User: The target is a globin from Gammaproteobacteria, with this sequence: MTTHRDLAALLGRERISAVVADFYDRVRHDPELGPTFAGVRDWDEVKARIGHFWWIDLGGQRYRDDVYNPHTVHRHFGVRPGQVDPWLRLFEATVRDHLPAELAEVWLTRARRMADWVRTELQNPTSNKKQED

The starting minibinder is: SEEIKKKIRRALRDFPKRYLKRNNGKIDIEDFKNEFTDIIEEKIEEAGLEELLEFADDEAFFALFYYQFFLPFQ

Computed backbone of the complex, before any changes:
Amino acid sequence: MTTHRDLAALLGRERISAVVADFYDRVRHDPELGPTFAGVRDWDEVKARIGHFWWIDLGGQRYRDDVYNPHTVHRHFGVRPGQVDPWLRLFEATVRDHLPAELAEVWLTRARRMADWVRTELQNPTSNKKQED
Amino acid sequence: SEEIKKKIRRALRDFPKRYLKRNNGKIDIEDFKNEFTDIIEEKIEEAGLEELLEFADDEAFFALFYYQFFLPFQ
């Protein structure tokens, strides 16, 4: 059974990078998602960083030094809960445009788990801490 | 069964902020994952449960995904 950790070897770095680059081109020009990312100053660096992130998650060995320097302000660049589904739909379309259906579903099953995690975190960031006792 | 996974998620809730503060707001993917995994291994060493370590690894990657999408680049 193919798992997400097998995909780097099966697809290769070039194809994974191409999927991610195409996805962010689509995001950049999407009327619903694009405005959220209007503050991005270097889309090539975004593509390189996120391409490398996916490469590692899909079982690849590190090939660059990724240093993220968040300046704390979620509110300017934060994805809202209502944007997770549009993000996932665009990612699904992109992956399916590039990969055979069987391999696409392996990657998309992983991406859906990440989207679920993000959705839950956006909806309940701290509200449940105070009620445990 | 789910009690240990709850503990891992609770530990991850605070870890990203502490990591960012200690590392001047910078995140290295493998270092972040390895440091969190080391913390979890200490807490569950008695159990020897590789499935829980894999779960913790996944949670660390999901947290990194969240921070990459919601924080400014550059």

Advisor: All structures and binding outcomes here are computer predictions, not measurements.

User: True or false: the F62Y, F65N, L71R variant binds less tightly than the starting design.

Advisor: True, it is predicted to bind less tightly, so the starting design remains the parent sequence. The variant has no reliable pose to inspect. In the parent's third helix, Phe62 lies against target Met114, Trp117 and two arginines, and Phe65 against target Phe53, Trp87, Met114 and Val118. Loop residue Leu71 touches target Pro70 and His74. A small, polar asparagine seems ill suited to the greasy site at 65, though any of the changes could contribute.

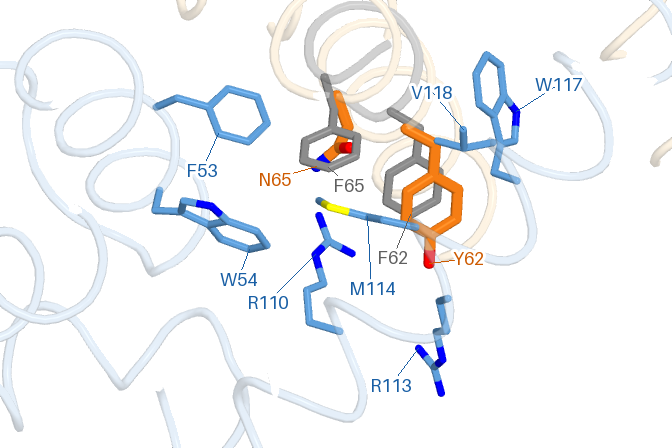
F62Y and F65N near target Phe53, Met114 and Trp117, with old side chains gray, new ones orange and target residues blue. The close-ups each come from a single predicted structure, whose polar contacts are dashed; the text goes by what most predictions agree on, which may be fewer bonds.

User: Quick question: do K26E, Y66L and L71K make it bind better?

Advisor: Yes, predicted binding goes up, and all three enter the parent sequence. Loop position 26 still touches target Val67. In the third helix, Leu66 keeps the tyrosine's contacts with target Trp117, Val118 and Leu122 but drops Glu121. Lys71 only grazes the target. Binder Tyr67 and Gln68 gain hydrogen bonds to target His74 and Arg49, respectively, so the benefit may be indirect.

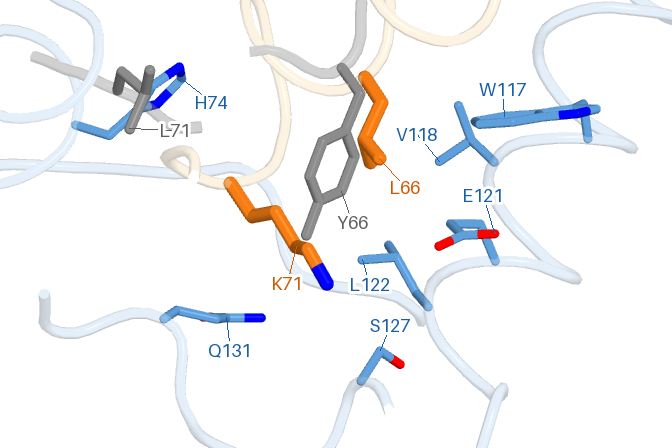
Y66L and L71K beside target His74, Trp117, Val118 and Leu122.

User: Would R13T, L20A, I27K and P72Y strengthen the grip?

Advisor: No, the predicted grip is far weaker, with no dependable pose. In the parent's first helix, Arg13 hydrogen-bonds to target Thr126 and Leu20 touches target Pro70. In the loops, Ile27 rests on target Tyr68 and Pro70, and Pro72 on target His74. Shrinking the leucine and replacing isoleucine with a charged residue may strip the nonpolar cover from Pro70.

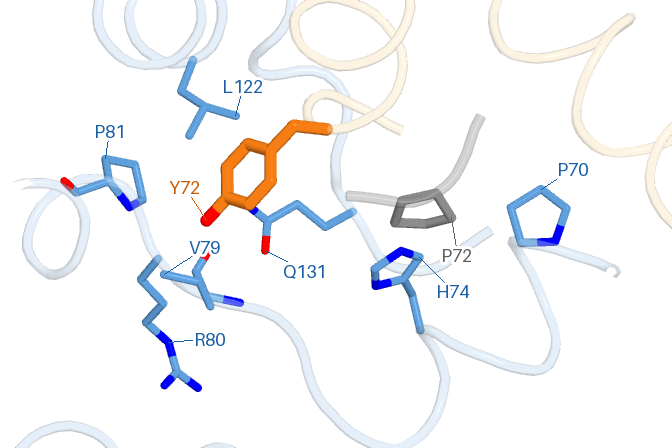
P72Y, overlaid on the parent's pose, near target Pro70, His74 and Val79.

User: Do K7A, R10E, E59L and L66Y improve or spoil binding?

Advisor: They seem to do neither in the prediction, and the parent stays. Binder positions 7 and 10, in the first helix, have no lasting contact either way. Leu59 replaces a hydrogen bond to target Trp117 with nonpolar contact, while Tyr66 keeps target Val118 and Leu122 but loses Trp117. These changes may be mild or may offset one another.

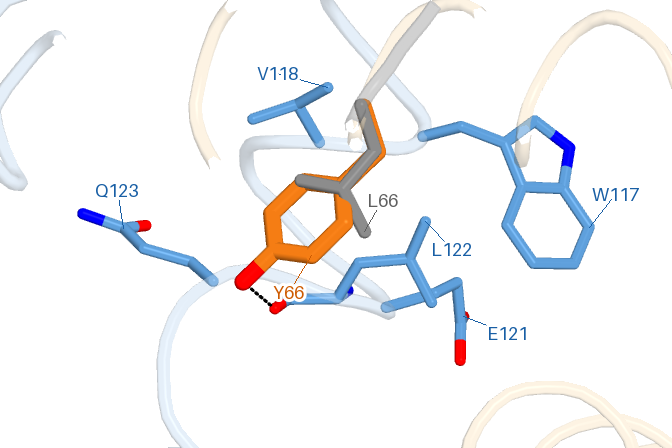
L66Y beside target Trp117, Val118 and Leu122.

User: Do L12K, R22K, F61L and F62E reduce binding?

Advisor: No, they greatly increase predicted binding, and all four are carried forward. Binder Glu62 gives up the ring's contact with target Trp117 but forms a salt bridge with Arg113, plausibly a good match for this arginine-rich patch. Neighboring Leu61 keeps target Ile56 and Asp57 while losing Phe53. In the first helix, Lys12 reaches target Trp117, despite the like charge of Arg113 nearby, and Lys22 makes no lasting contact. No one change can be given the credit.

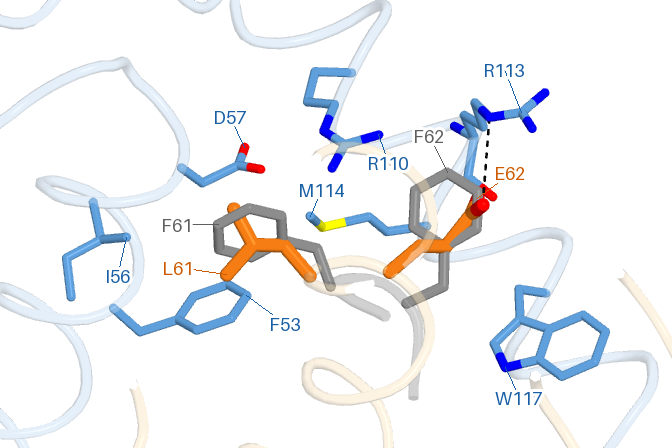
F61L and F62E among target Phe53, Ile56, Arg113 and Trp117.

User: Is binding lost with E30Q, F55I, A63L and Q68R?

Advisor: Yes, predicted binding declines, so the parent stays. In the third helix, Gln68 hydrogen-bonds to target Arg49, His74 and Tyr68. Arginine there loses those bonds and brings positive charge close to Arg49, which may outweigh its new salt bridge with target Asp66. Binder Gln30 still touches target Arg62, Ile55 loses a marginal contact, and Leu63 settles against target Trp117.

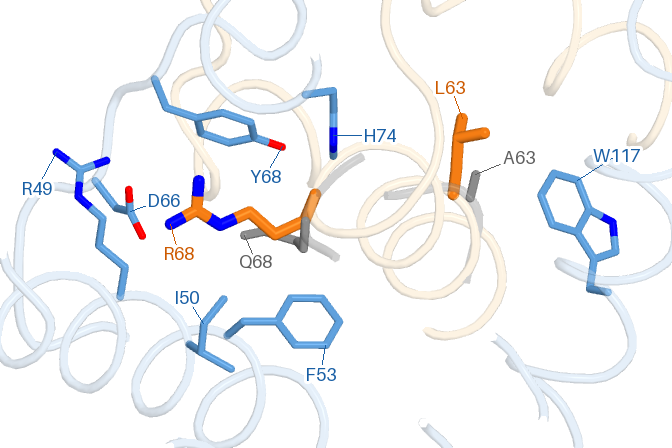
Q68R and A63L with target Arg49, Asp66, Tyr68 and Trp117.

User: True or false: the R9K, K71L variant binds less tightly than the parent sequence.

Advisor: False; predicted binding is roughly equal, and neither change is kept. Lysine at position 9, in the binder's first helix, lies against target Trp117 as arginine did. Leu71 makes firmer contact with target His74 than lysine did, without evident benefit, which suggests that this loop position is tolerant.

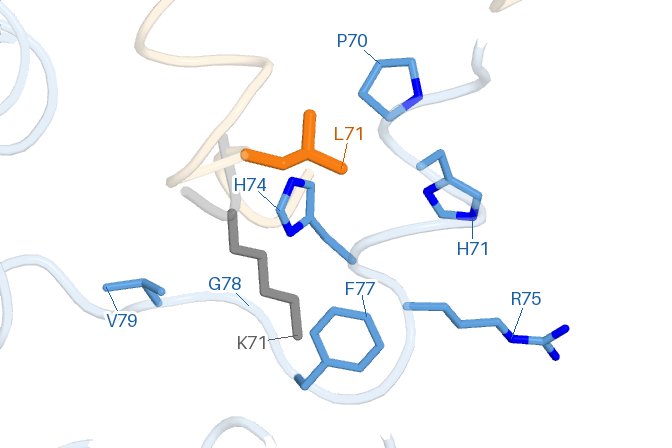
K71L near target His74, Gly78 and Val79.

User: Quick question: do D58Y and L61M help binding?

Advisor: No, predicted binding stays about the same, and the parent is unchanged. Binder Asp58, in the third helix, has a hydrogen bond to target His4 and a salt bridge with Arg5, but sits near the target's negative Asp57. Tyrosine removes both the attractions and the repulsion, leaning on His4 and Arg5 instead. Binder Met61 adds contact with target Phe53. Gains and losses may cancel.

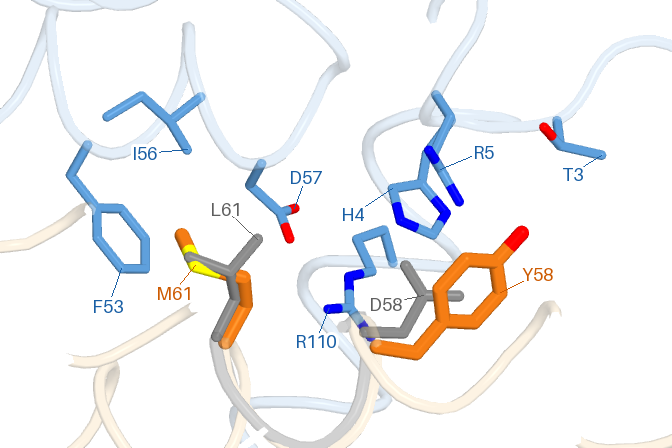
D58Y and L61M near target His4, Arg5, Phe53 and Asp57.

User: Would E26I, A63V, Q68M and F70P strengthen the grip?

Advisor: No, they weaken the modelled grip greatly and shift the pose, so they are dropped. Binder Met68 touches target Ile50 and Phe53 but lacks glutamine's hydrogen bonds. In the following loop, Phe70 lay among target Val79, Val84, Trp87 and Val118, whereas proline ends up against Val40 and Val46. Binder Ile26 only brushes the target, and Val63 has no lasting contact. Losing both a polar and an aromatic anchor could explain the movement.

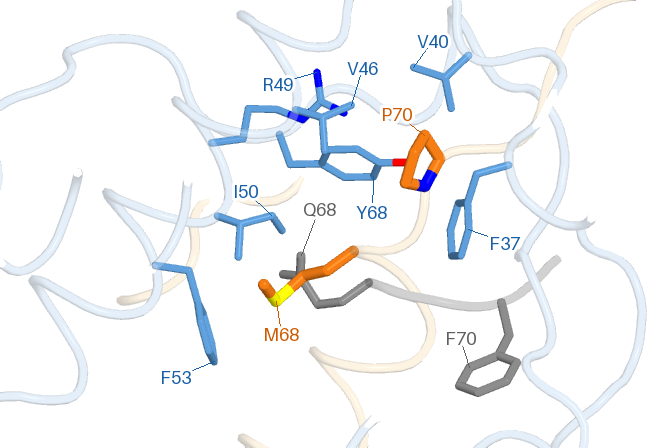
F70P and Q68M, with the old binder overlaid on the new pose, near target Val40, Val46, Ile50 and Phe53.

User: Do I29F and L64A tend to improve or spoil binding?

Advisor: They are predicted to spoil it, and the parent stays. In the second helix, Phe29 keeps the backbone hydrogen bond to target Asp66 and the contact with Ile56, and it reaches Phe53. In the third helix, Ala64 hardly reaches that same Phe53, which leucine rested against. The added ring may be a poor substitute for the lost leucine, though the two effects are not separated.

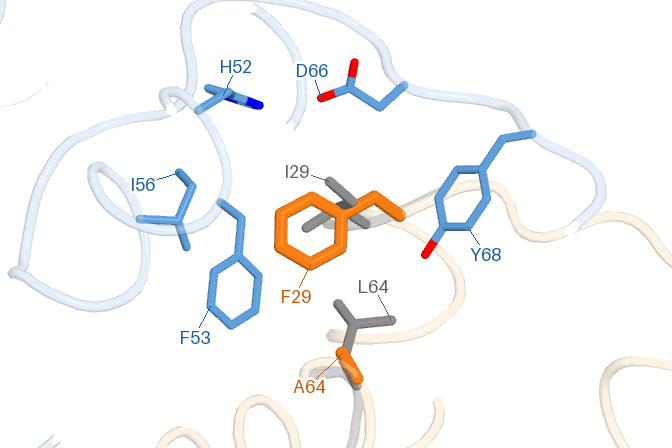
I29F and L64A around target Phe53, Ile56 and Asp66.

User: Do E59D, E62G and A63R reduce binding?

Advisor: Yes, predicted binding drops sharply, no trustworthy pose emerges, and the changes are discarded. The parent's Glu59 and Glu62 both form salt bridges with target Arg113, while Ala63 grazes target Trp117. Aspartate shortens one acid, glycine removes the other and can loosen a helix, and arginine adds positive charge near a positive patch. Each could plausibly hurt.

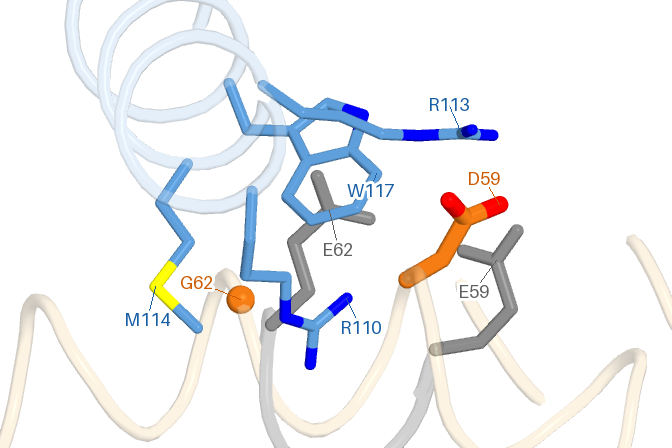
E62G and E59D by target Arg110, Arg113 and Met114.

User: Is binding lost with E62Y and Q68I?

Advisor: Yes, predicted binding declines steeply, so the parent stands. Binder Tyr62 hydrogen-bonds to target Arg110 and reaches Trp117, but loses the salt bridge with Arg113. Binder Ile68 touches target Phe53 and Tyr68 without glutamine's hydrogen bonds, and binder residues 27 to 29 lose contacts too. Added nonpolar surface apparently does not replace these polar interactions.

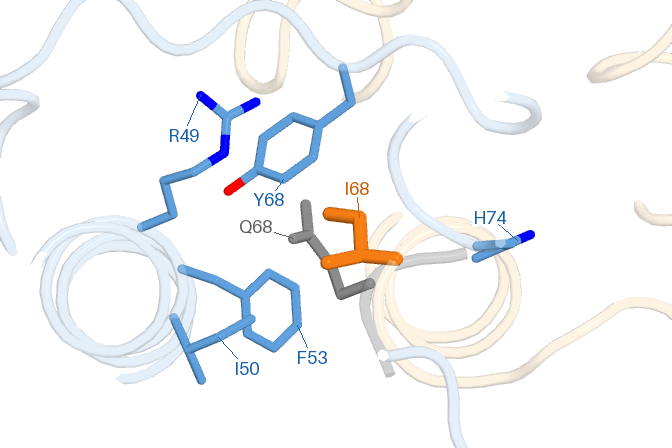
Q68I among target Arg49, Phe53, Tyr68 and His74.

User: True or false: the E30M, F69Q variant binds less tightly than the parent sequence.

Advisor: False; it is predicted to bind more tightly and becomes the parent sequence. Binder Phe69, just past the third helix, lay among target Tyr24, Ile50, Phe53, Trp54 and Trp87. Glutamine touches fewer of these but hydrogen-bonds to Tyr24 and Trp87, a reminder that aromatic pockets can offer polar partners. In the second helix, Met30 keeps target Arg62 and adds Ile56. Either change, or both, could be responsible.

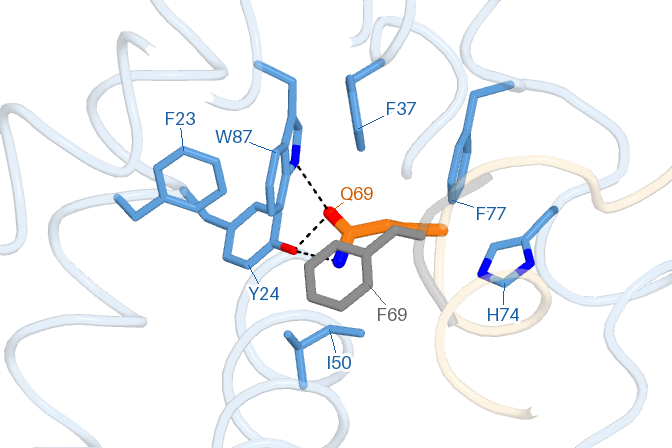
F69Q among target Tyr24, Ile50 and Trp87.

User: Quick question: do E26I and I27M make it bind better?

Advisor: No, it is predicted to bind far worse, and neither is kept. Binder Ile26 still touches target Val67. Met27 retains the backbone hydrogen bond to target Tyr68 but loses Pro70. Binder Gly25 also loses its hydrogen bond to target Asn69, and binder Gln69 its bond to target Trp87. The loop may need its original side chains to sit properly, though the contacts only partly explain so large a drop.

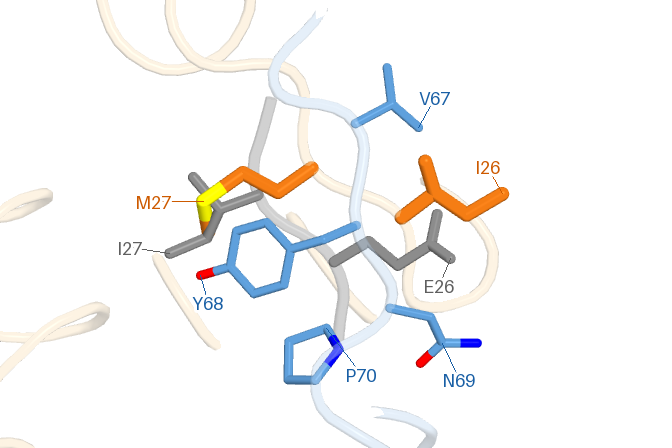
I27M and E26I along target Val67, Tyr68, Asn69 and Pro70.

User: Would Q68E and F73A strengthen the grip?

Advisor: No, the predicted grip weakens greatly, and the parent stays. Binder Glu68 holds none of glutamine's contacts, and neighboring Gln69 loses its bond to target Trp87. Loop position 73 has no lasting contact before or after, so suspicion falls mainly on 68. Glutamate has a similar shape, but cannot donate a side-chain hydrogen bond, and its charge is costly to bury.

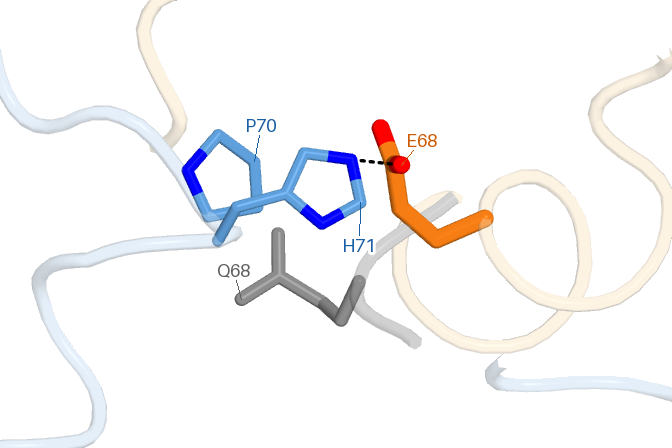
Q68E, with the old binder overlaid on the new pose, near target Pro70 and His71.

User: Do F65Y and Q69K improve or spoil binding?

Advisor: They spoil predicted binding severely, leaving no credible pose, and are dropped. The parent's Phe65 is surrounded by target Phe53, Trp54, Trp87, Met114 and Val118, where a hydroxyl may find neither room nor a partner. Lysine at binder position 69 would put a charge in the aromatic pocket where neutral glutamine bonds to target Tyr24 and Trp87.

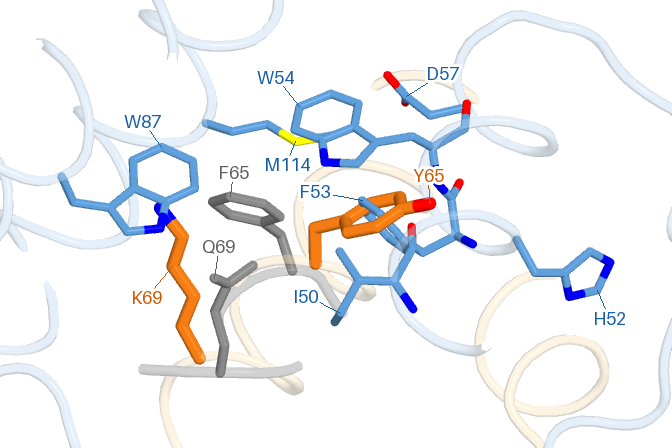
Q69K and F65Y, overlaid on the parent's pose, near target Phe53, Trp54, Trp87 and Met114.

User: Do K12R, L64K, F65I and F73V reduce binding?

Advisor: Yes, the predicted reduction is large, with no reliable pose, so the parent stays. Lysine would put a charge where binder Leu64 meets target Phe53, and isoleucine may fill the Phe65 site poorly. Arginine at binder position 12 retains the positive charge near target Arg113, while position 73 had no lasting contact to lose. The changes at 64 and 65 seem the likeliest causes.

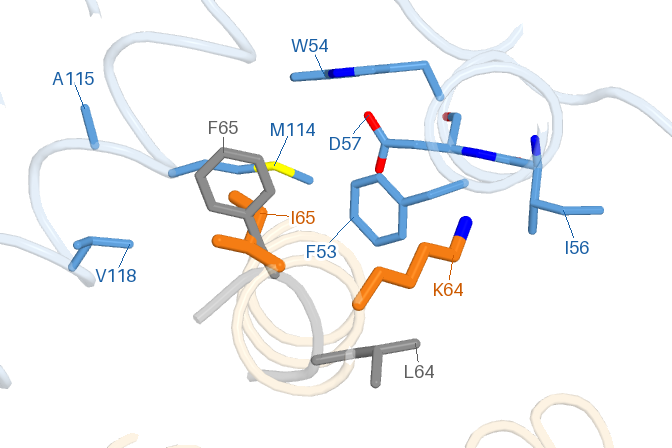
F65I and L64K, overlaid on the parent's pose, near target Phe53, Trp54, Met114 and Val118.

User: Which design is best overall?

Advisor: The one carrying L12K, R22K, K26E, E30M, F61L, F62E, Y66L, F69Q and L71K. It has a confidently modelled interface and is predicted to bind far better than the start. Its sequence is: SEEIKKKIRRAKRDFPKRYLKKNNGEIDIMDFKNEFTDIIEEKIEEAGLEELLEFADDEALEALFLYQQFKPFQ

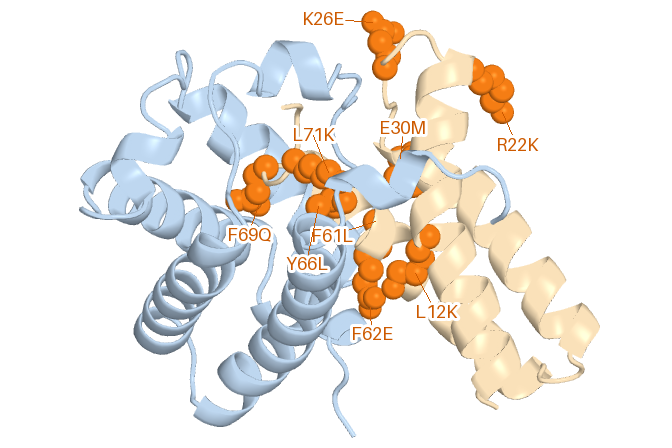
The final complex, with the target pale blue, the binder pale orange and side chains that differ from the start as orange spheres.

User: What does this target want from a binder?

Advisor: The predictions favor a nonpolar core with well-placed polar groups, mostly on the binder's third helix and the loop after it. Binder Phe65 and Phe70 pack around target Trp87 and Val118, while leucines at 61 and 64 cover target Phe53. Neutral glutamines suit binder positions 68 and 69, the first bonding to target Tyr68 and the second to target Tyr24 and Trp87. Glutamates at binder positions 59 and 62 complement target Arg113, and binder Ile27 and Ile29 hold target residues 66 to 70 through packing and backbone hydrogen bonds. Binder positions 7, 10, 58, 66 and 71 appear more forgiving.

Because changes came in groups, these preferences are inferences. The predictions disfavor replacing Phe65, Gln68 or Ile27, shrinking Leu64 or Phe70, putting charge at 64 or 69, and removing the acid at 62.